The binder covers a mostly helical surface of a peptidoglycan-binding protein from Oscillospiraceae, where methionines, leucines and other nonpolar residues lie alongside several arginines.

Target sequence: MYSTPSNEILRQAQQACKAMAPLLAPLEDCPVNGRHCAATRRNLCRLQRMMGLPQTGEADEAMVRRLQRLNQLCQVCVKAHGPGYAVN

The binder is a nanobody (VHH), starting from this sequence: QVQLQESGGGSVQAGGSLKLSCAASGRTFEDLIIGWFRQAPGQDREFVATILLEGTTIYADSVKGRFTISRDNAKNTGYLQMNSLKPEDTAVYYCAAANILEDGTSSGFDYWGQGTQVTVSS

Predicted structure:
């Protein structure tokens, strides 16, 4: 028994994680290649915890929308003032 | 559905301190990301600080080391402690909030207070 997430869904989640990693101290750098890995799973769990969601480490379409929205909010902060610096 | 009310603004001399409060009503406060923005006359609104659900904070470079954002979920209130104030900190300060779990909301902060004036004299 096996299933894999869509490569594109996972890649979009990874892109959001990678963009947020310099800004949000709990996140670590991760690849953007549509393939699951330990760094991607850890980042997804951390973001799910921050959102009060079950920490599955998995991304579906709904999770990608949440990550993209969070990333856009972070980017509003960065764009208005240049690169921000996360404390914590 | 979320109503934000700022308080704590006022006038202070350069080098002084102020603490702003943002009281929230209408929704569970712990589900909100809280941010502070400011707008001086003739300028675009600029980001100051945000605090996420877990307490991770982000600051604009212009305020790092001087301002501290915090929250007290039991009181449904966010705070901005502003130390070492400079005349260039003079602005209307807005509290903002977002619930990133809601579908169909905007890409930025969804809820805004009416603002509180902060004036720093040289």
């Amino acid at each position: 028994m096996y299933s894999t997430p869509s490569n594109e869904i996972l890649r979009q989640a990874q892109q959001a994680c990678k963009a947020m990693a310099p800004l949000l101290a709990p996140l670590e750098d991760c690849p953007v290649n549509g393939r699951h890995c330990a760094a991607t799973r850890r980042n997804l769990c951390r973001l799910q915890r921050m959102m009060g969601l079950p920490q599955t480490g998995e991304a579906d379409e709904a999770m990608v929308r949440r990550l993209q929205r969070l990333n856009q909010l972070c980017q509003v902060c960065v764009k208005a003032h240049g690169p921000g610096y996360a404390v914590n | 559905q979320v109503q934000l009310q700022e308080s704590g603004g006022g006038s202070v001399q350069a080098g002084g301190s102020l603490k702003l409060s943002c009281a929230a009503s209408g929704r569970t406060f712990e589900d909100l990301i809280i941010g502070w923005f400011r707008q001086a006359p003739g300028q675009d609104r600029e980001f100051v600080a945000t605090i996420l659900l877990e307490g991770t904070t982000i600051y604009a470079d212009s305020v790092k080391g001087r301002f501290t954002i915090s929250r007290d979920n039991a009181k449904n209130t966010g705070y901005l402690q502003m130390n070492s104030l400079k005349p260039e900190d003079t602005a209307v300060y807005y509290c903002a909030a977002a619930n990133i779990l809601e579908d169909g909301t905007s890409s930025g902060f969804d809820y805004w207070g009416q603002g509180t004036q902060v004036t720093v004299s040289s």

Residues are numbered sequentially along each chain, with no antibody numbering scheme. All structures and binding outcomes here are computed, and none has been checked by experiment. Each variant is made from, and compared with, the working design, meaning the best one so far.

What does L101I+D110W do in the binder's CDR3 loop, where L101 rests against target L53 and D110 forms a salt bridge with target R69?

Prediction: Computed binding goes down, and the starting design is kept. The variant has no reliably modeled position on the target. Trading a charge pair for a bulky ring may be responsible, but the two substitutions cannot be separated.

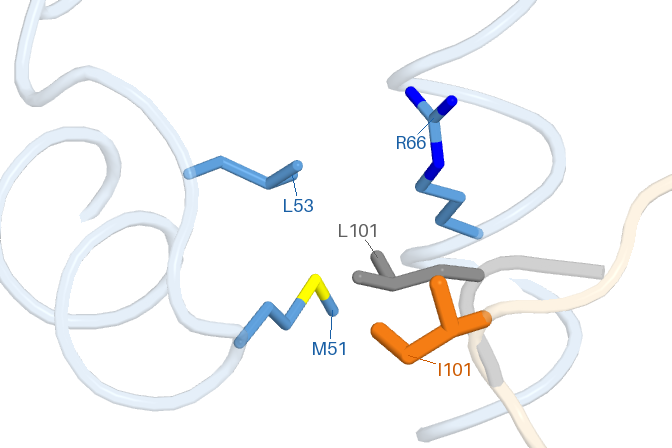
L101I is shown near target M51, L53 and R66, with the old side chain gray, the new one orange and target residues blue. The close-ups each come from a single predicted structure, whose polar contacts are dashed; a bond that most other predictions lack is treated as absent in the text.

Binder I100 lies against target M51 and L70, while binder S107 grazes target Q72 and L73. What follows from I100R+S107G?

Prediction: Predicted affinity decreases, and the binder's placement is again uncertain. Arginine may be a poor match for that nonpolar patch, though glycine could also loosen the loop.

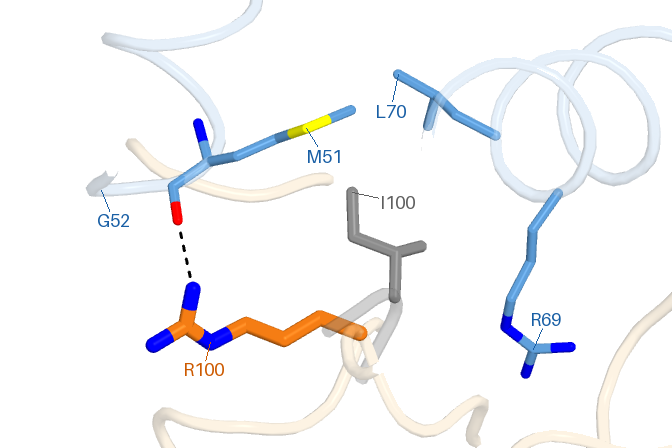
I100R is shown with target M51, G52, R69 and L70.

In the binder's CDR2, T50 lightly touches target C77, and Y59 just reaches target V87. How does T50S+Y59S fare?

Prediction: Computed binding is about the same, so neither substitution is kept. S50 still brushes target C77, while S59 has no lasting contact. The binder shifts, gaining packing on target R49 and C77 but losing a hydrogen bond to target R69, changes that may offset each other.

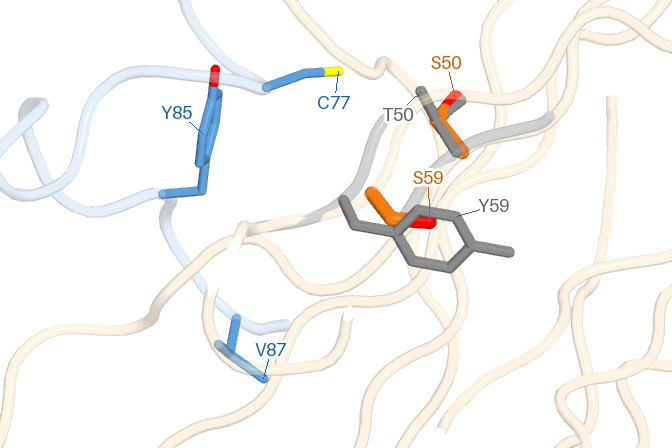
T50S+Y59S is shown with target C77, Y85 and V87.

What happens with T57W+N99E, given that binder T57 skims target N88 and the backbone of binder N99 hydrogen-bonds to target R69?

Prediction: The pair decreases predicted affinity. No dependable pose emerges, so contacts cannot show whether the added bulk or the added charge is at fault.

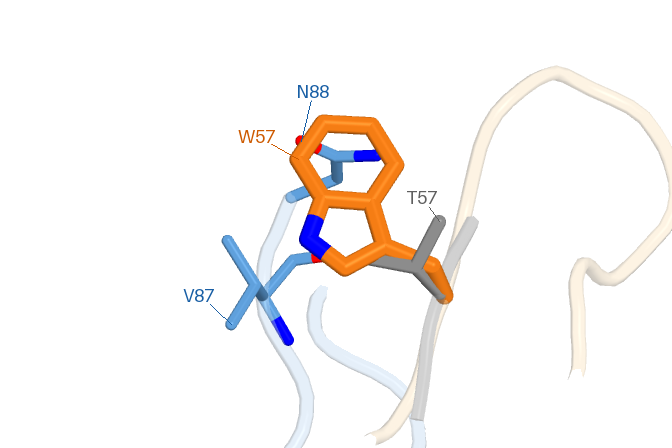
T57W is laid onto the earlier design's pose, beside target V87 and N88.

Binder G55 has no consistent partner, and binder Y59 only grazes target V87. Does G55Y+Y59V make a difference?

Prediction: Computed binding holds about level, and the starting design remains. Y55 brushes target R49 and N88, V59 brushes target Y85, and binder E102 loses its backbone hydrogen bond to target R69. Both substituted positions appear peripheral.

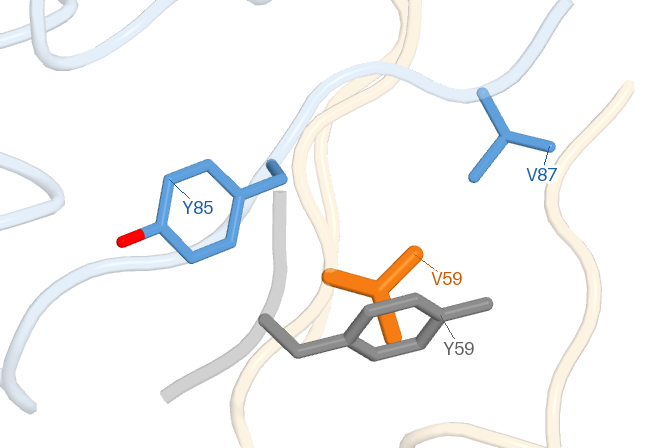
Y59V is shown with target Y85 and V87.

Binder L53 packs against target M50 and M51, and binder L101 against the target's own L53. What comes of L53Q+L101D?

Prediction: Predicted affinity increases, and this becomes the working design. Q53 retains contact with target M51, and D101 forms a salt bridge with target R66. As the binder shifts, its I100 reaches target R66 and its G108 backbone bonds to target R69, while its L52 leaves target L24. An acid plausibly suits this arginine-rich area, but the glutamine or the new pose could matter as much.

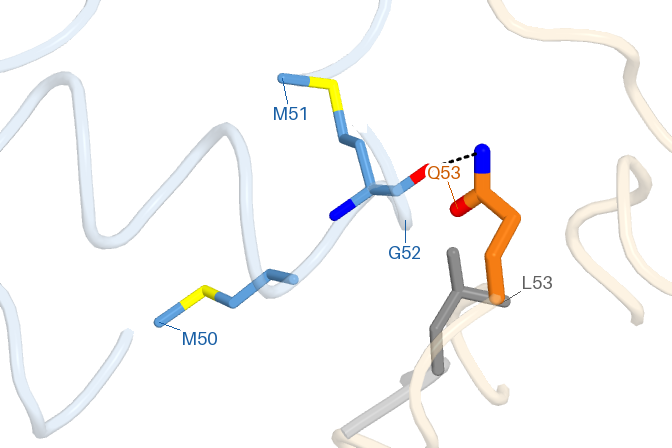
L53Q is shown with target M50, M51 and G52.

Binder D101 now pairs with target R66, whereas binder D103 has no stable contact. What if D101K+D103N removes both acids?

Prediction: There is little change in computed binding, and the variant is set aside. K101 lies against target L53, N103 grazes target R65, and the binder's N99 backbone gains a hydrogen bond to target R69. The salt bridge seems replaceable.

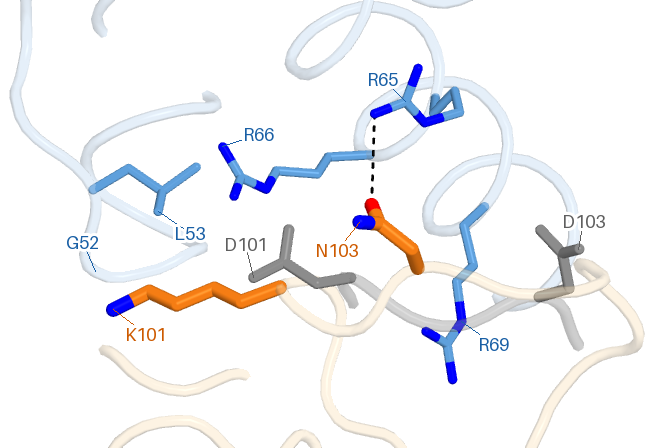
D101K+D103N is shown with target G52, L53, R65, R66 and R69.

How does D101L+D103K compare, replacing the same two binder acids, one paired with target R66 and the other free?

Prediction: Predicted affinity is roughly unchanged, so both aspartates stay. L101 packs against target L53 and R66, and K103 just reaches target R69. Since leucine returns without evident cost, the salt bridge alone probably does not explain the earlier gain.

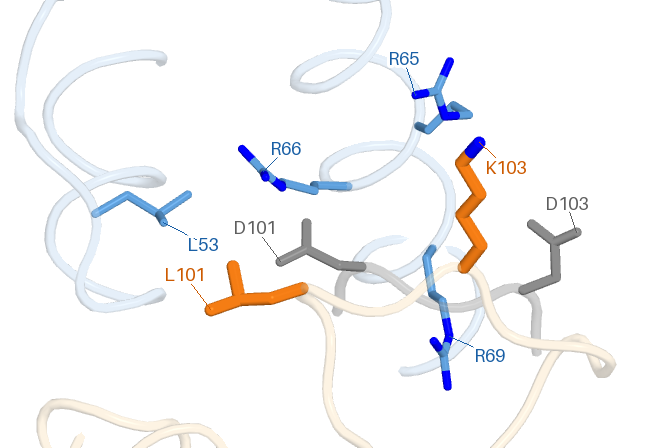
D101L+D103K is shown with target L53, R65, R66 and R69.

Binder I58 sits against target L24 and C77, and binder S107 skims target V76. What is the effect of I58R+S107D?

Prediction: Computed binding stays about where it was, and neither substitution is adopted. In a shifted pose, R58 still meets target L24, perhaps through its hydrocarbon stem, and D107 brushes target R69 and Q72. Binder I33 and F37 lose their packing on target L73 and V76, respectively.

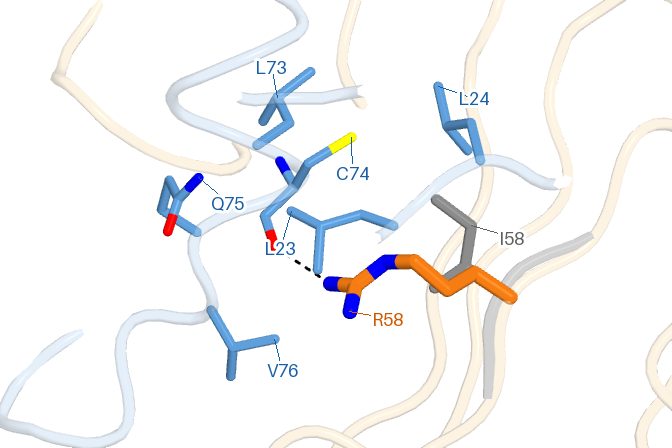
I58R is shown with target L23, L24, L73, C74, Q75 and V76, the old binder laid onto the new pose.

Binder E54 rests on target M50 and shares a backbone-to-backbone hydrogen bond with it, while binder T56 grazes target L24 and M50. What do the aromatics of E54W+T56F bring?

Prediction: They send computed binding down. W54 packs against target M50, M51 and L70, and F56 against target P26 and M50, but the backbone bond is gone. Binder Q53 also loses target M51, and binder I100 loses target L70. The rings may displace more useful contacts than they add.

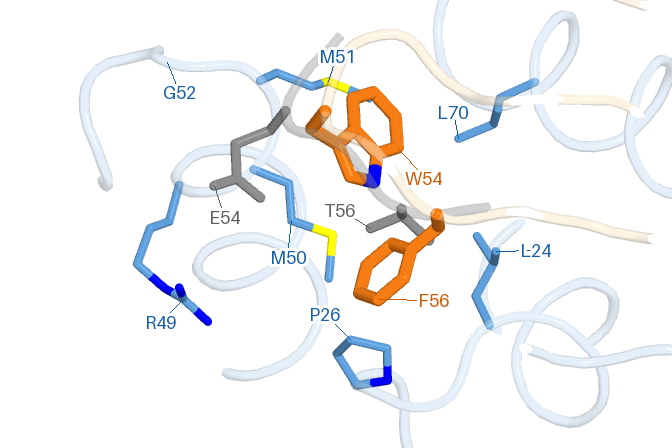
E54W+T56F is shown with target L24, P26, R49, M50, M51, G52 and L70.

With binder E54 bonded to the backbone of target M50, and binder I100 nestled among target M51, R66, R69 and L70, what does E54L+I100F do?

Prediction: Predicted affinity decreases. L54 touches target G52 and lacks the backbone bond. F100 keeps the isoleucine's partners except R66, and binder A98 comes away from target L73. The missing hydrogen bond is again a possible cause, as is the larger residue at binder position 100.

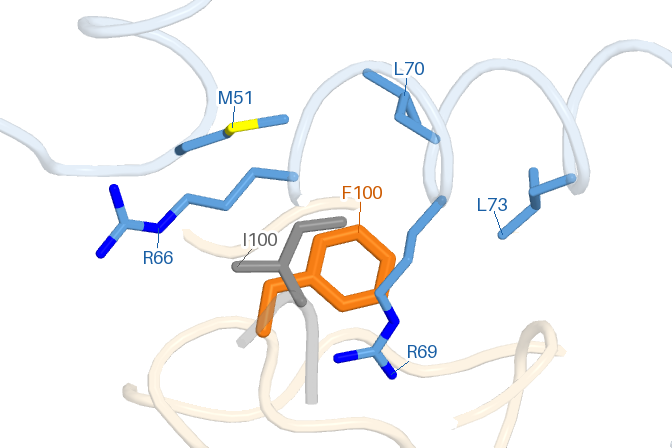
I100F is shown with target M51, R66, R69, L70 and L73.

Binder Q53 leans on target M51, and binder T105 has only a glancing contact with target Q72. Where does Q53P+T105G lead?

Prediction: Computed binding scarcely moves, and the working design stands. P53 and G105 keep those same contacts, suggesting that neither old side chain is essential.

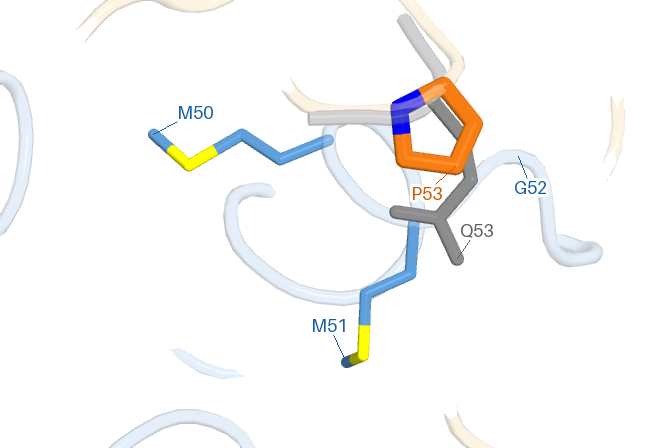
Q53P is shown with target M50, M51 and G52.

Binder E54 meets target M50 through packing and a backbone bond, and the binder's G108 backbone hydrogen-bonds to target R69. What results from E54G+G108S?

Prediction: Computed binding goes up, and both substitutions join the working design. Both hydrogen bonds persist, although G54 no longer packs on target M50 and binder I33 loses its packing on target L73. The contacts do not explain the gain. One possibility is that glycine lets CDR2 hold its backbone bond with less strain.

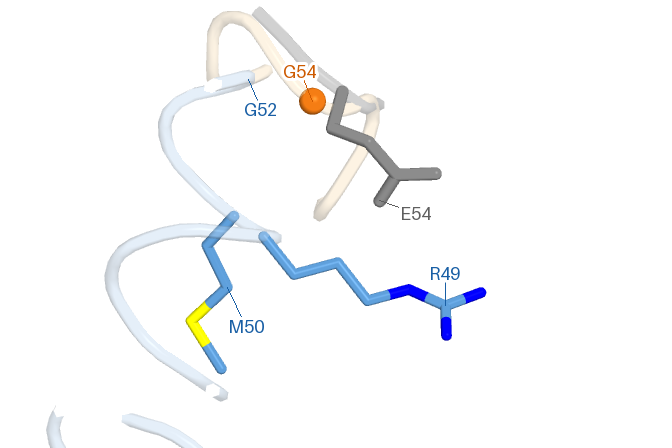
E54G is shown with target R49, M50 and G52.

What about T56P+A98M, where binder T56 now lies against target M50 and binder A98 against target L73?

Prediction: A decrease in predicted affinity follows. P56 stays on target M50, while M98 contacts target R69 in place of L73. The binder also gains packing on target H81 and V87 and a hydrogen bond to R69, so contacts offer no clear explanation. Proline may constrain CDR2, or methionine may crowd CDR3.

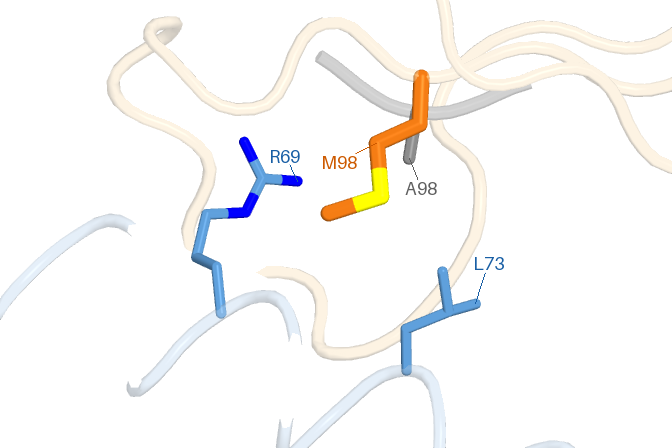
A98M is shown with target R69 and L73.

Target R69 holds the backbone of binder S108 by a hydrogen bond and binder D110 by a salt bridge. How does the design respond to S108L+D110L?

Prediction: Predicted affinity remains similar, and the leucines are not carried forward. L108 settles on target L73, while L110 has no persistent contact. The binder shifts so that its I58 meets target C77 and its I100 backbone bonds to target R69, which may make up for the two lost interactions.

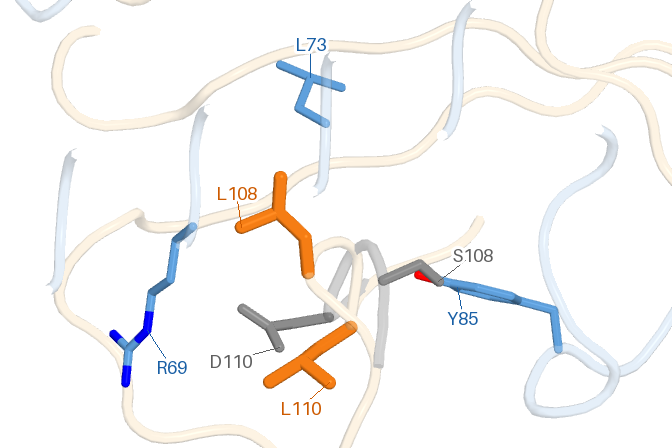
S108L+D110L is shown with target R69, L73 and Y85, the old binder laid onto the new pose.

Binder G104 only brushes target R69, and binder S107 lightly touches target R69 and V76. What does G104P+S107D yield?

Prediction: Predicted affinity increases, making this the working design. P104 packs against target R69, and D107 against target Q72. Proline may stiffen CDR3 while offering its ring to the arginine. S107D appeared earlier in a neutral pair, which hints at a role for proline, but that variant had a different partner substitution and background.

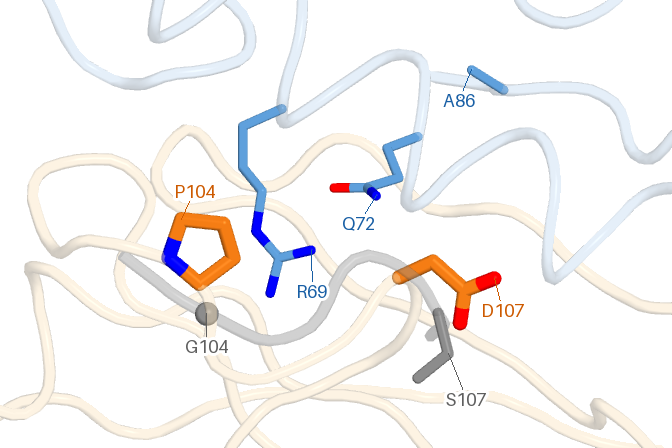
G104P+S107D is shown with target R69, Q72 and A86.

I33, in the binder's CDR1, grazes target L70 and L73, and binder I58 rests on target L24. How does I33T+I58L turn out?

Prediction: Computed binding goes down, so both isoleucines stay. T33 packs against target L73, and L58 trades target L24 for C77 and Y85. Losing L24, which arginine at this position retained, may be costly, as may placing polar threonine against a leucine.

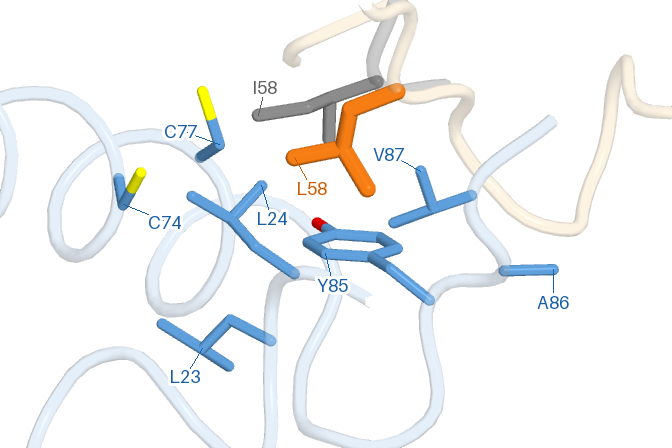
I58L is shown with target L23, L24, C74, C77, Y85, A86 and V87.

The best design overall carries L53Q+E54G+L101D+G104P+S107D+G108S. Its predicted affinity is far higher than that of the starting design, and its interface is modeled with confidence.

Final sequence: QVQLQESGGGSVQAGGSLKLSCAASGRTFEDLIIGWFRQAPGQDREFVATILQGGTTIYADSVKGRFTISRDNAKNTGYLQMNSLKPEDTAVYYCAAANIDEDPTSDSFDYWGQGTQVTVSS

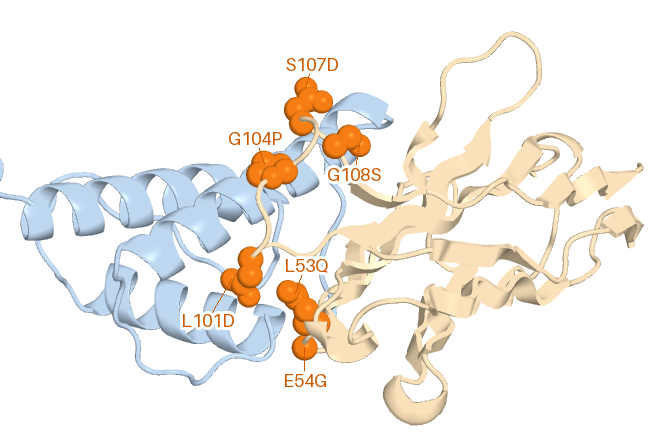
The whole final complex is shown with the target pale blue, the binder pale orange and the side chains that differ from the start as orange spheres.

The predictions favor a binder whose CDR3 gathers around target R69. Binder I100 and P104 pack against this arginine, the backbones of S106 and S108 hydrogen-bond to it, and D110 supplies a salt bridge. Nearby, binder D101 pairs with target R66 and binder D107 rests on target Q72. Acids suit this region, though either salt bridge appears replaceable when other contacts form. Binder position 100, which also reaches target M51, seems best served by a medium-sized aliphatic side chain.

In CDR2, the predictions favor a close backbone approach to target M50, with glycine at binder position 54, leucine at 52 and threonine at 56. Glutamine or proline at binder position 53 can cover target M51. Nonpolar contacts complete the interface: binder I58 on target L24, binder F109 on target L73, and the framework's F37, F47 and A60 on target V76, C77 and H81, respectively.

Because every substitution comes in a pair, the choices to avoid remain tentative. Computed binding goes down in variants with tryptophan or leucine at binder position 54, phenylalanine or proline at 56, and arginine or phenylalanine at 100, as well as with I33T+I58L and the pairs that put tryptophan at 57 or 110. On this surface, the predictions favor preserving the backbone bond to target M50 and a close fit around target R69 over adding bulk.